The starting design is an 81-residue minibinder that lays its first strand along a strand of its target, a bacterial zinc ribbon domain-containing protein.

Target sequence: MKLENRKQCPYCAEIIDNKAIICKYCQSIIGGGSVEKAGALVRVRVKTYEKIYSGDIFVPQHLDRVSDVINDSRHFIILINAKEESKTTDTPVGFLAINKTIIEWVRLIGT

Starting design: NRLPLSEEERKELILLSIELSEKMGVFFSIIKLQEYEVTLELRIPKSKRDSFVEQFKKFGVVAKIEEDKNGKVTITFFKPN

Binder residues Ser29, Ile31 and Leu33 pair backbone to backbone with target Asn99, Ala97 and Phe95. Among them, binder Ile30 rests on a hydrophobic patch of target Tyr53, Leu96, Ile98 and Ile102, while binder Lys32 forms a salt bridge with target Glu84 but lies near the like-charged Lys51. The binder's first helix leans on the target's N-terminal region. All structures here are computed rather than measured, so every effect on binding is a prediction.

The first mutant, Glu19Arg with Lys32Ala, is classed as affinity-reducing in the prediction. In the starting design, binder Glu19 pairs with target Arg6 from the first helix. Arginine reverses that charge, and alanine at 32 cannot bridge to target Glu84. The mutant has no reliable pose, and either change could be responsible. The starting design remains the current lead.

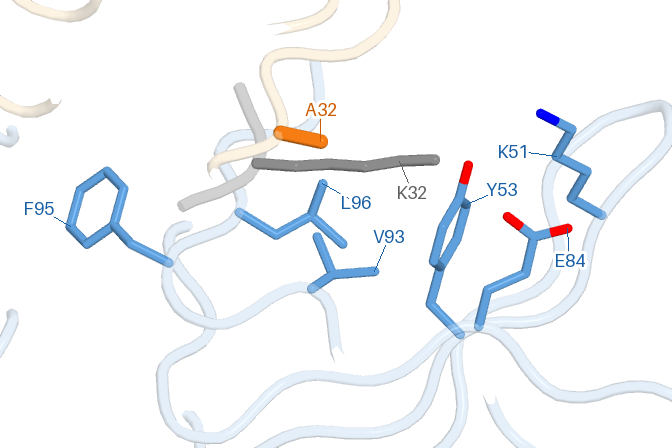
Lys32Ala, with the old side chain in gray, the new one in orange and target residues including Lys51, Glu84 and Leu96 in blue. Throughout, dashed lines are the polar contacts of just the one model drawn; the description keeps to bonds found in a majority of the models.

The binder is next modified through Leu20Phe and Ile30Arg, and its predicted affinity falls. Binder Leu20 has no lasting contact with the target, whereas Ile30 occupies the hydrophobic patch. A long, charged arginine there is the likelier cause, although the changes come together and the mutant cannot be placed with confidence.

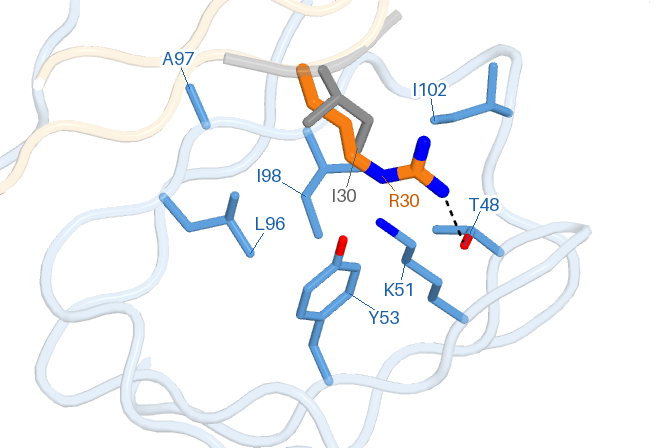
Ile30Arg among target Lys51, Tyr53, Leu96, Ile98 and Ile102.

For binding to the target, Ile31Leu with Lys72His is predicted to be harmful. Leucine keeps the backbone hydrogen bond to target Ala97 but loses isoleucine's packing against Phe76 and Ala97, which suggests that the branching of the side chain matters. Histidine gives up the salt bridge from binder Lys72 to target Glu50, and the first helix loses contacts with target Leu3 and Ile15. The cost cannot be assigned to either change alone.

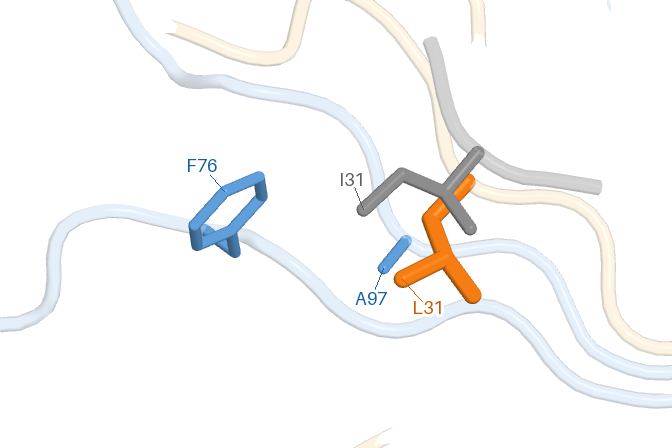
Ile31Leu beside target Phe76 and Ala97.

Within the binder, the single change Ile30Asp greatly decreases computed affinity. Isoleucine covers the nonpolar surfaces of target Tyr53, Leu96, Ile98 and Ile102, and with aspartate no dependable pose emerges. A short carboxylate would probably cover them poorly while paying heavily to shed its water.

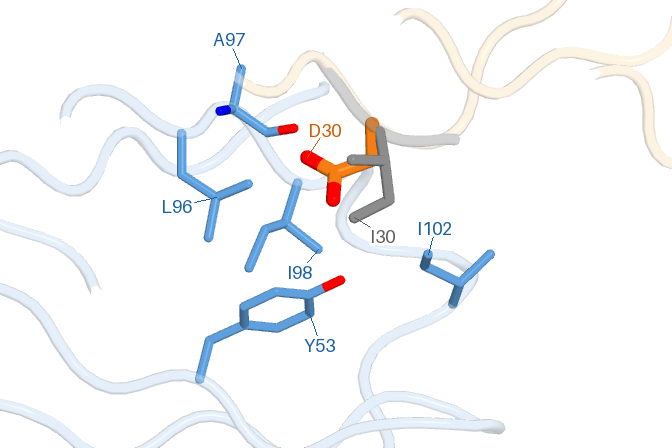
Ile30Asp, laid onto the earlier design's pose, with target Tyr53, Leu96, Ile98 and Ile102.

In terms of predicted binding, Lys58Asn with Ala63Pro leaves the binder on par with the current lead. These positions, in the second helix and third strand, have no stable target contact before or after. Binder Leu16 and Ile18 lose their packing against target Leu3 and Ile15, apparently at little cost. Neither change is kept.

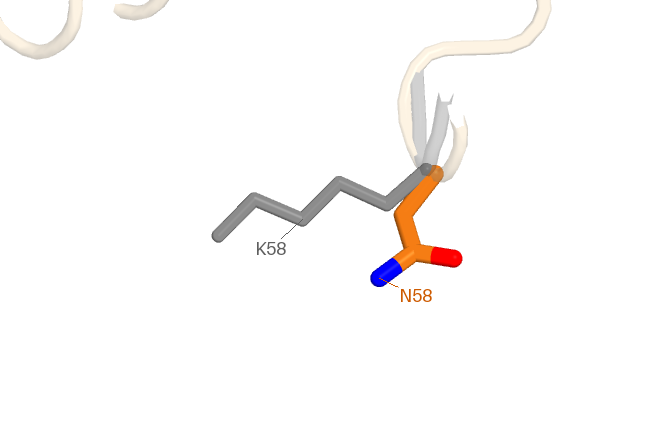
Lys58Asn, with the old binder laid onto the new pose and no target residue near enough to draw.

Should the binder carry Ile30Leu and Lys32Leu, its affinity is expected to fall steeply. Leucine at 30 is still hydrophobic, but may fit the patch less well than the β-branched isoleucine, which also favors strand geometry. Leucine at 32 removes the charge that pairs with target Glu84. With no trustworthy pose, these explanations cannot be separated.

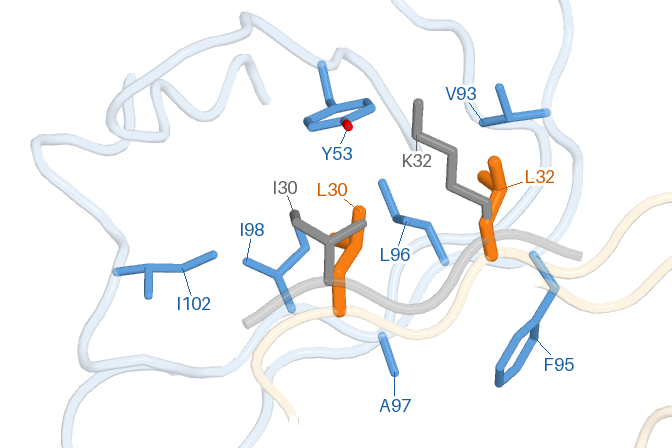
Ile30Leu and Lys32Leu with target Tyr53, Val93, Leu96, Ile98 and Ile102.

The mutant Ser29Glu is classed as strongly affinity-enhancing in the prediction. Like serine, glutamate pairs through its backbone with target Asn99 and lies against Ile102, but its longer side chain also reaches a hydrogen bond with target Tyr49. That added reach plausibly contributes to the gain, which comes even though binder Leu16 loses contact with target Leu3. This mutant becomes the current lead.

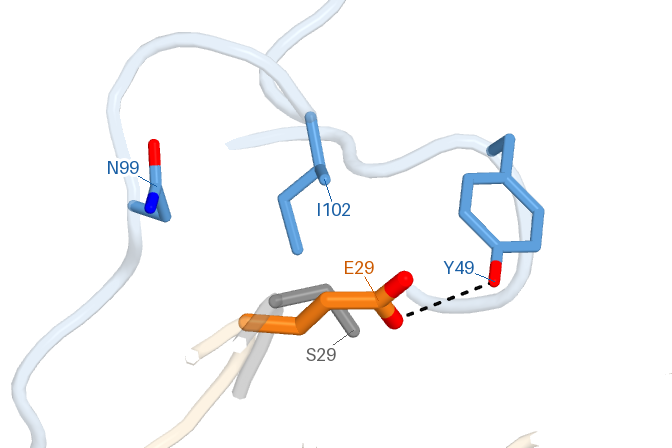
Ser29Glu with target Tyr49, Asn99 and Ile102.

Through Glu29Ser and Ile30Glu, the glutamate moves one place along the strand, and predicted affinity falls sharply. Serine loses the bond to target Tyr49. Binder Glu30 gains a salt bridge with target Lys51 and a hydrogen bond with Tyr53, but no longer touches Leu96 or Ile98. The new polar contacts evidently do not make up for what is lost, although undoing Ser29Glu could itself explain much of the drop.

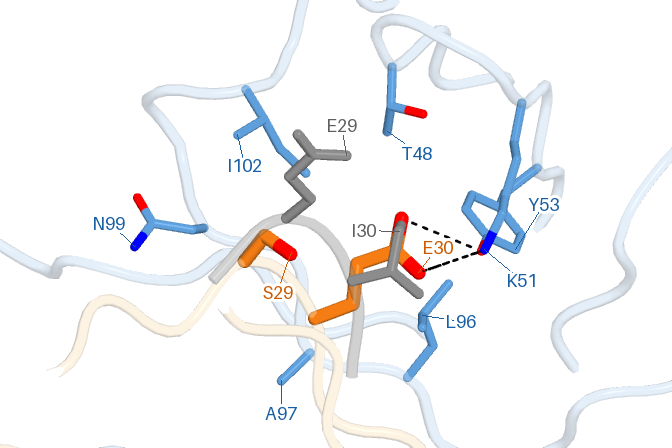
Ile30Glu and Glu29Ser with target Lys51, Tyr53, Leu96, Asn99 and Ile102.

For modelled binding, Leu33Phe with Arg43Ile is very harmful. In the current lead, binder Leu33 sits against target Phe95 while pairing with its backbone, and Arg43, on the binder's second strand, hydrogen-bonds to target Tyr49. Isoleucine cannot make that side-chain bond, and a phenyl ring at 33 may crowd the strand pairing. No reliable pose is available to confirm either effect.

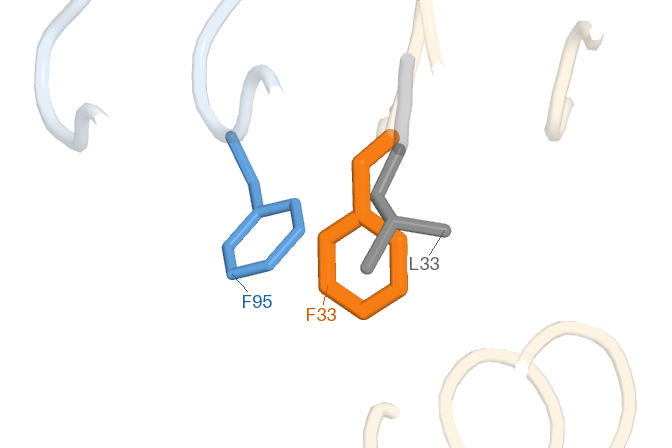
Leu33Phe, laid onto the earlier design's pose, beside target Phe95.

Within the binder's first helix, Glu8Pro and Lys11Leu do not appreciably alter predicted affinity. Position 8 makes no persistent contact in either form, and Lys11 only grazes target Pro10, a contact that leucine lacks. This end of the helix seems to contribute little, and the current lead stands.

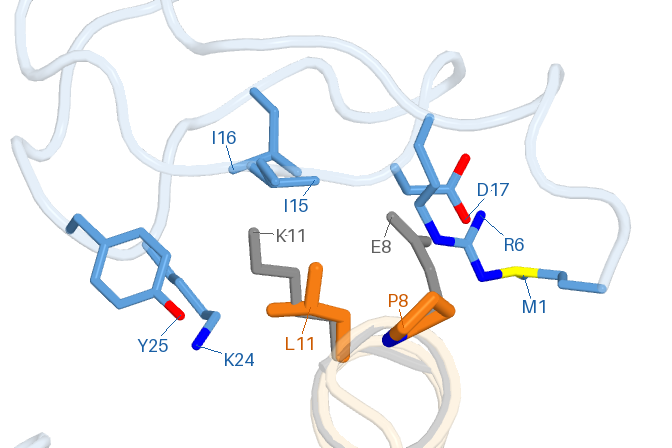
Lys11Leu and Glu8Pro, with the old binder laid onto the new pose, near target Arg6, Ile15, Lys24 and Tyr25.

In terms of predicted binding, Leu33Phe with Lys72Asn makes the binder far inferior to the current lead. Asparagine lacks the charge for the salt bridge to target Glu50, and the complex cannot be modelled with confidence. A similar drop with a different partner change points suspicion at phenylalanine beside target Phe95.

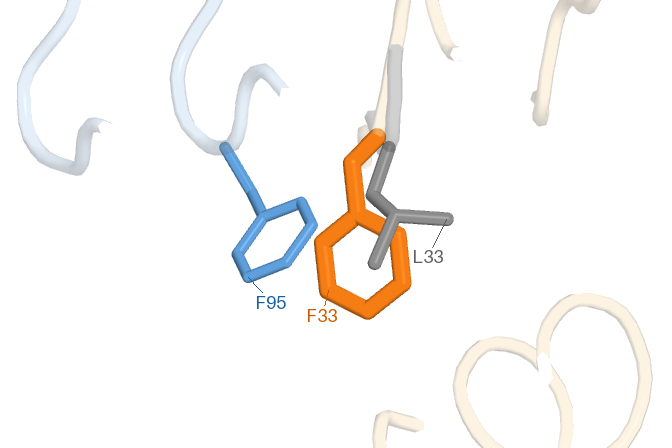
Leu33Phe and target Phe95, with the mutant superimposed on the earlier design's pose.

Should the binder carry Lys32Tyr and Leu33Phe, its affinity is expected to drop markedly. Binder Lys32 lies against target Val93 and Leu96 in the current lead, close to Lys51. Tyrosine would relieve that charge repulsion, yet the mutant finds no convincing pose. Every mutant with Phe33 fares badly, consistent with too much bulk there, although that change is never tested alone.

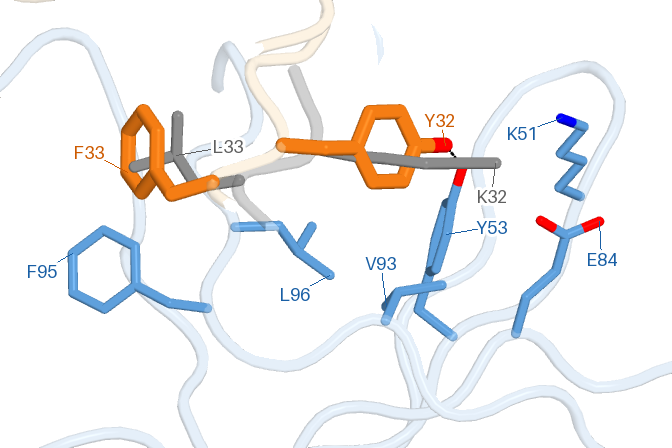
Lys32Tyr and Leu33Phe with target Lys51, Glu84, Val93, Phe95 and Leu96.

The mutant combining Leu15Ser and Lys72Tyr is classed as strongly affinity-reducing in the prediction. Binder Leu15 rests against target Gln8 in the current lead, and a small polar serine offers less surface and supports a helix less well. Tyrosine removes the charge facing target Glu50. Either loss may matter, and the mutant's placement is uncertain.

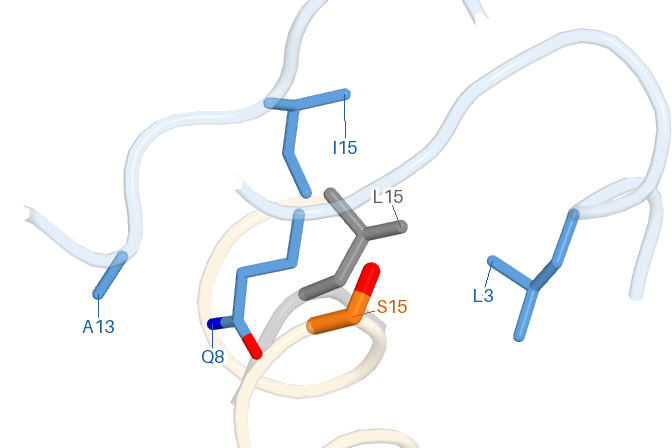
Leu15Ser near target Leu3, Gln8, Ala13 and Ile15.

When the binder is modified through Glu12Asn and Phe28Leu, its predicted affinity rises. Position 12, in the first helix, has no regular target contact with either residue. Leucine at 28 keeps phenylalanine's packing against target Phe76 and its backbone hydrogen bond to Asn99. The pose shifts, taking binder Ile31 away from target Phe76 and bringing binder Glu41 near the like-charged target Glu50, so the contacts do not explain the gain. Both changes pass into the current lead.

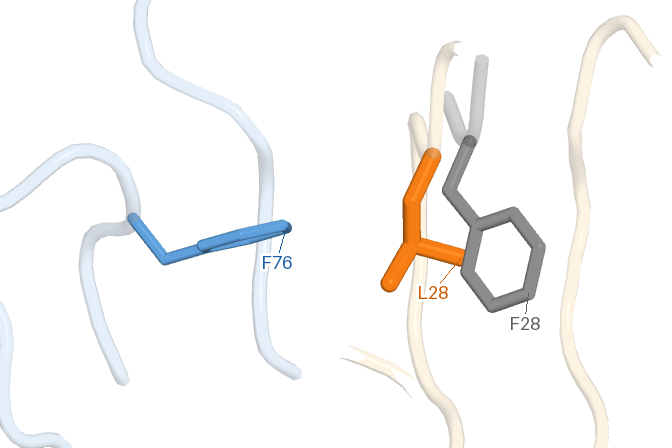
Phe28Leu beside target Phe76.

For binding to the target, Leu28Tyr with Glu29Tyr is computed to be severely detrimental. The tyrosines retain the existing contacts with target Phe76, Asn99 and Ile102, and the current lead already lacks the bond from Glu29 to target Tyr49. The binder does move, and its Phe27 leaves target Ile102. Adjacent bulky rings may be hard to accommodate, but the contacts account poorly for so large a drop.

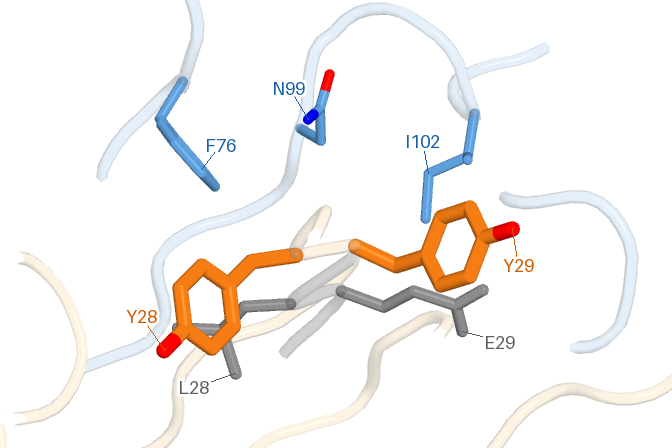
Glu29Tyr and Leu28Tyr with target Phe76, Asn99 and Ile102.

Within the binder, Leu33Ala and Arg43His together increase predicted affinity. Alanine preserves both the backbone pairing and the packing with target Phe95, while histidine gives up only a marginal contact between Arg43 and target Glu50. The pose adjusts, and binder Gln34 gains a hydrogen bond to the backbone of target Val93. A small residue at 33 may let this end of the strand settle, in keeping with the poor results for phenylalanine, but a contribution from histidine cannot be excluded. Both changes are kept.

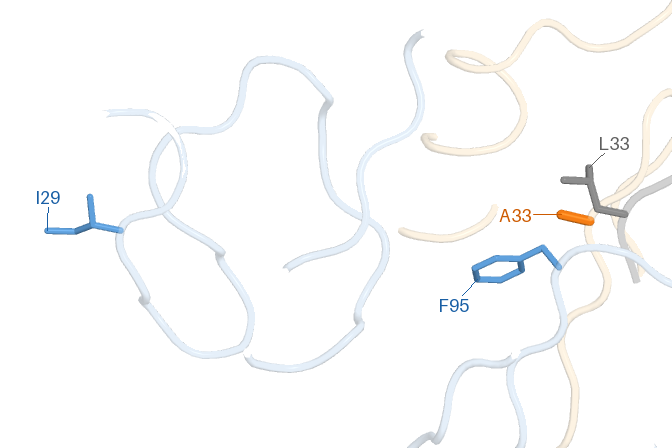
Leu33Ala near target Ile29 and Phe95.

This mutant is the best design overall. It carries Glu12Asn, Phe28Leu, Ser29Glu, Leu33Ala and Arg43His, has a confidently modelled interface, and is predicted to bind far better than the starting design.

Final design: NRLPLSEEERKNLILLSIELSEKMGVFLEIIKAQEYEVTLELHIPKSKRDSFVEQFKKFGVVAKIEEDKNGKVTITFFKPN

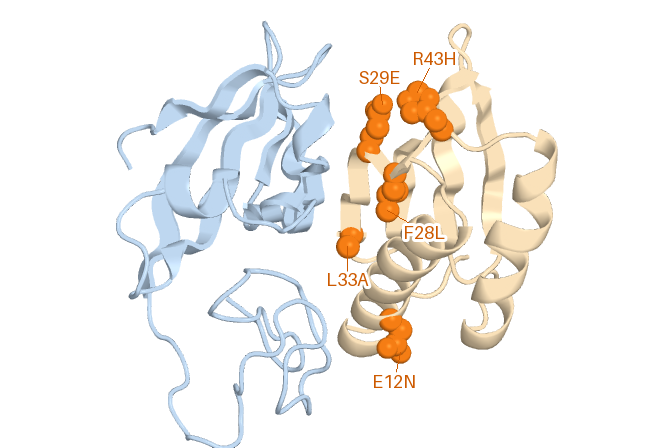
The whole final complex, with the target in pale blue, the binder in pale orange and the side chains that differ from the start as orange spheres.

The predictions favor a binder whose strand pairs with target Asn99, Ala97 and Phe95 through positions 29, 31 and 33. The clearest side-chain preferences, each supported by a single change, are glutamate over serine at 29 and isoleucine over aspartate at 30, against target Leu96, Ile98 and Ile102. Paired changes suggest, less firmly, leucine at 28 against target Phe76, isoleucine at 31 against Ala97, lysine at 32 within reach of Glu84, and a small residue at 33 beside Phe95. In the final model, nonpolar helix residues support this strand, with binder Ile14 on target Phe95, Leu15 on target Lys24 and Tyr25, and Ile18 on target Phe76.

The predictions disfavor charge at binder position 30, phenylalanine at 33, and tyrosines at 28 and 29 together. Every mutant that replaces binder Lys32 or Lys72 also fares worse, though always alongside another change. Even an exchange of isoleucine for leucine at 30 or 31 deserves caution, since this surface may select for the shape of a side chain as well as its hydrophobicity.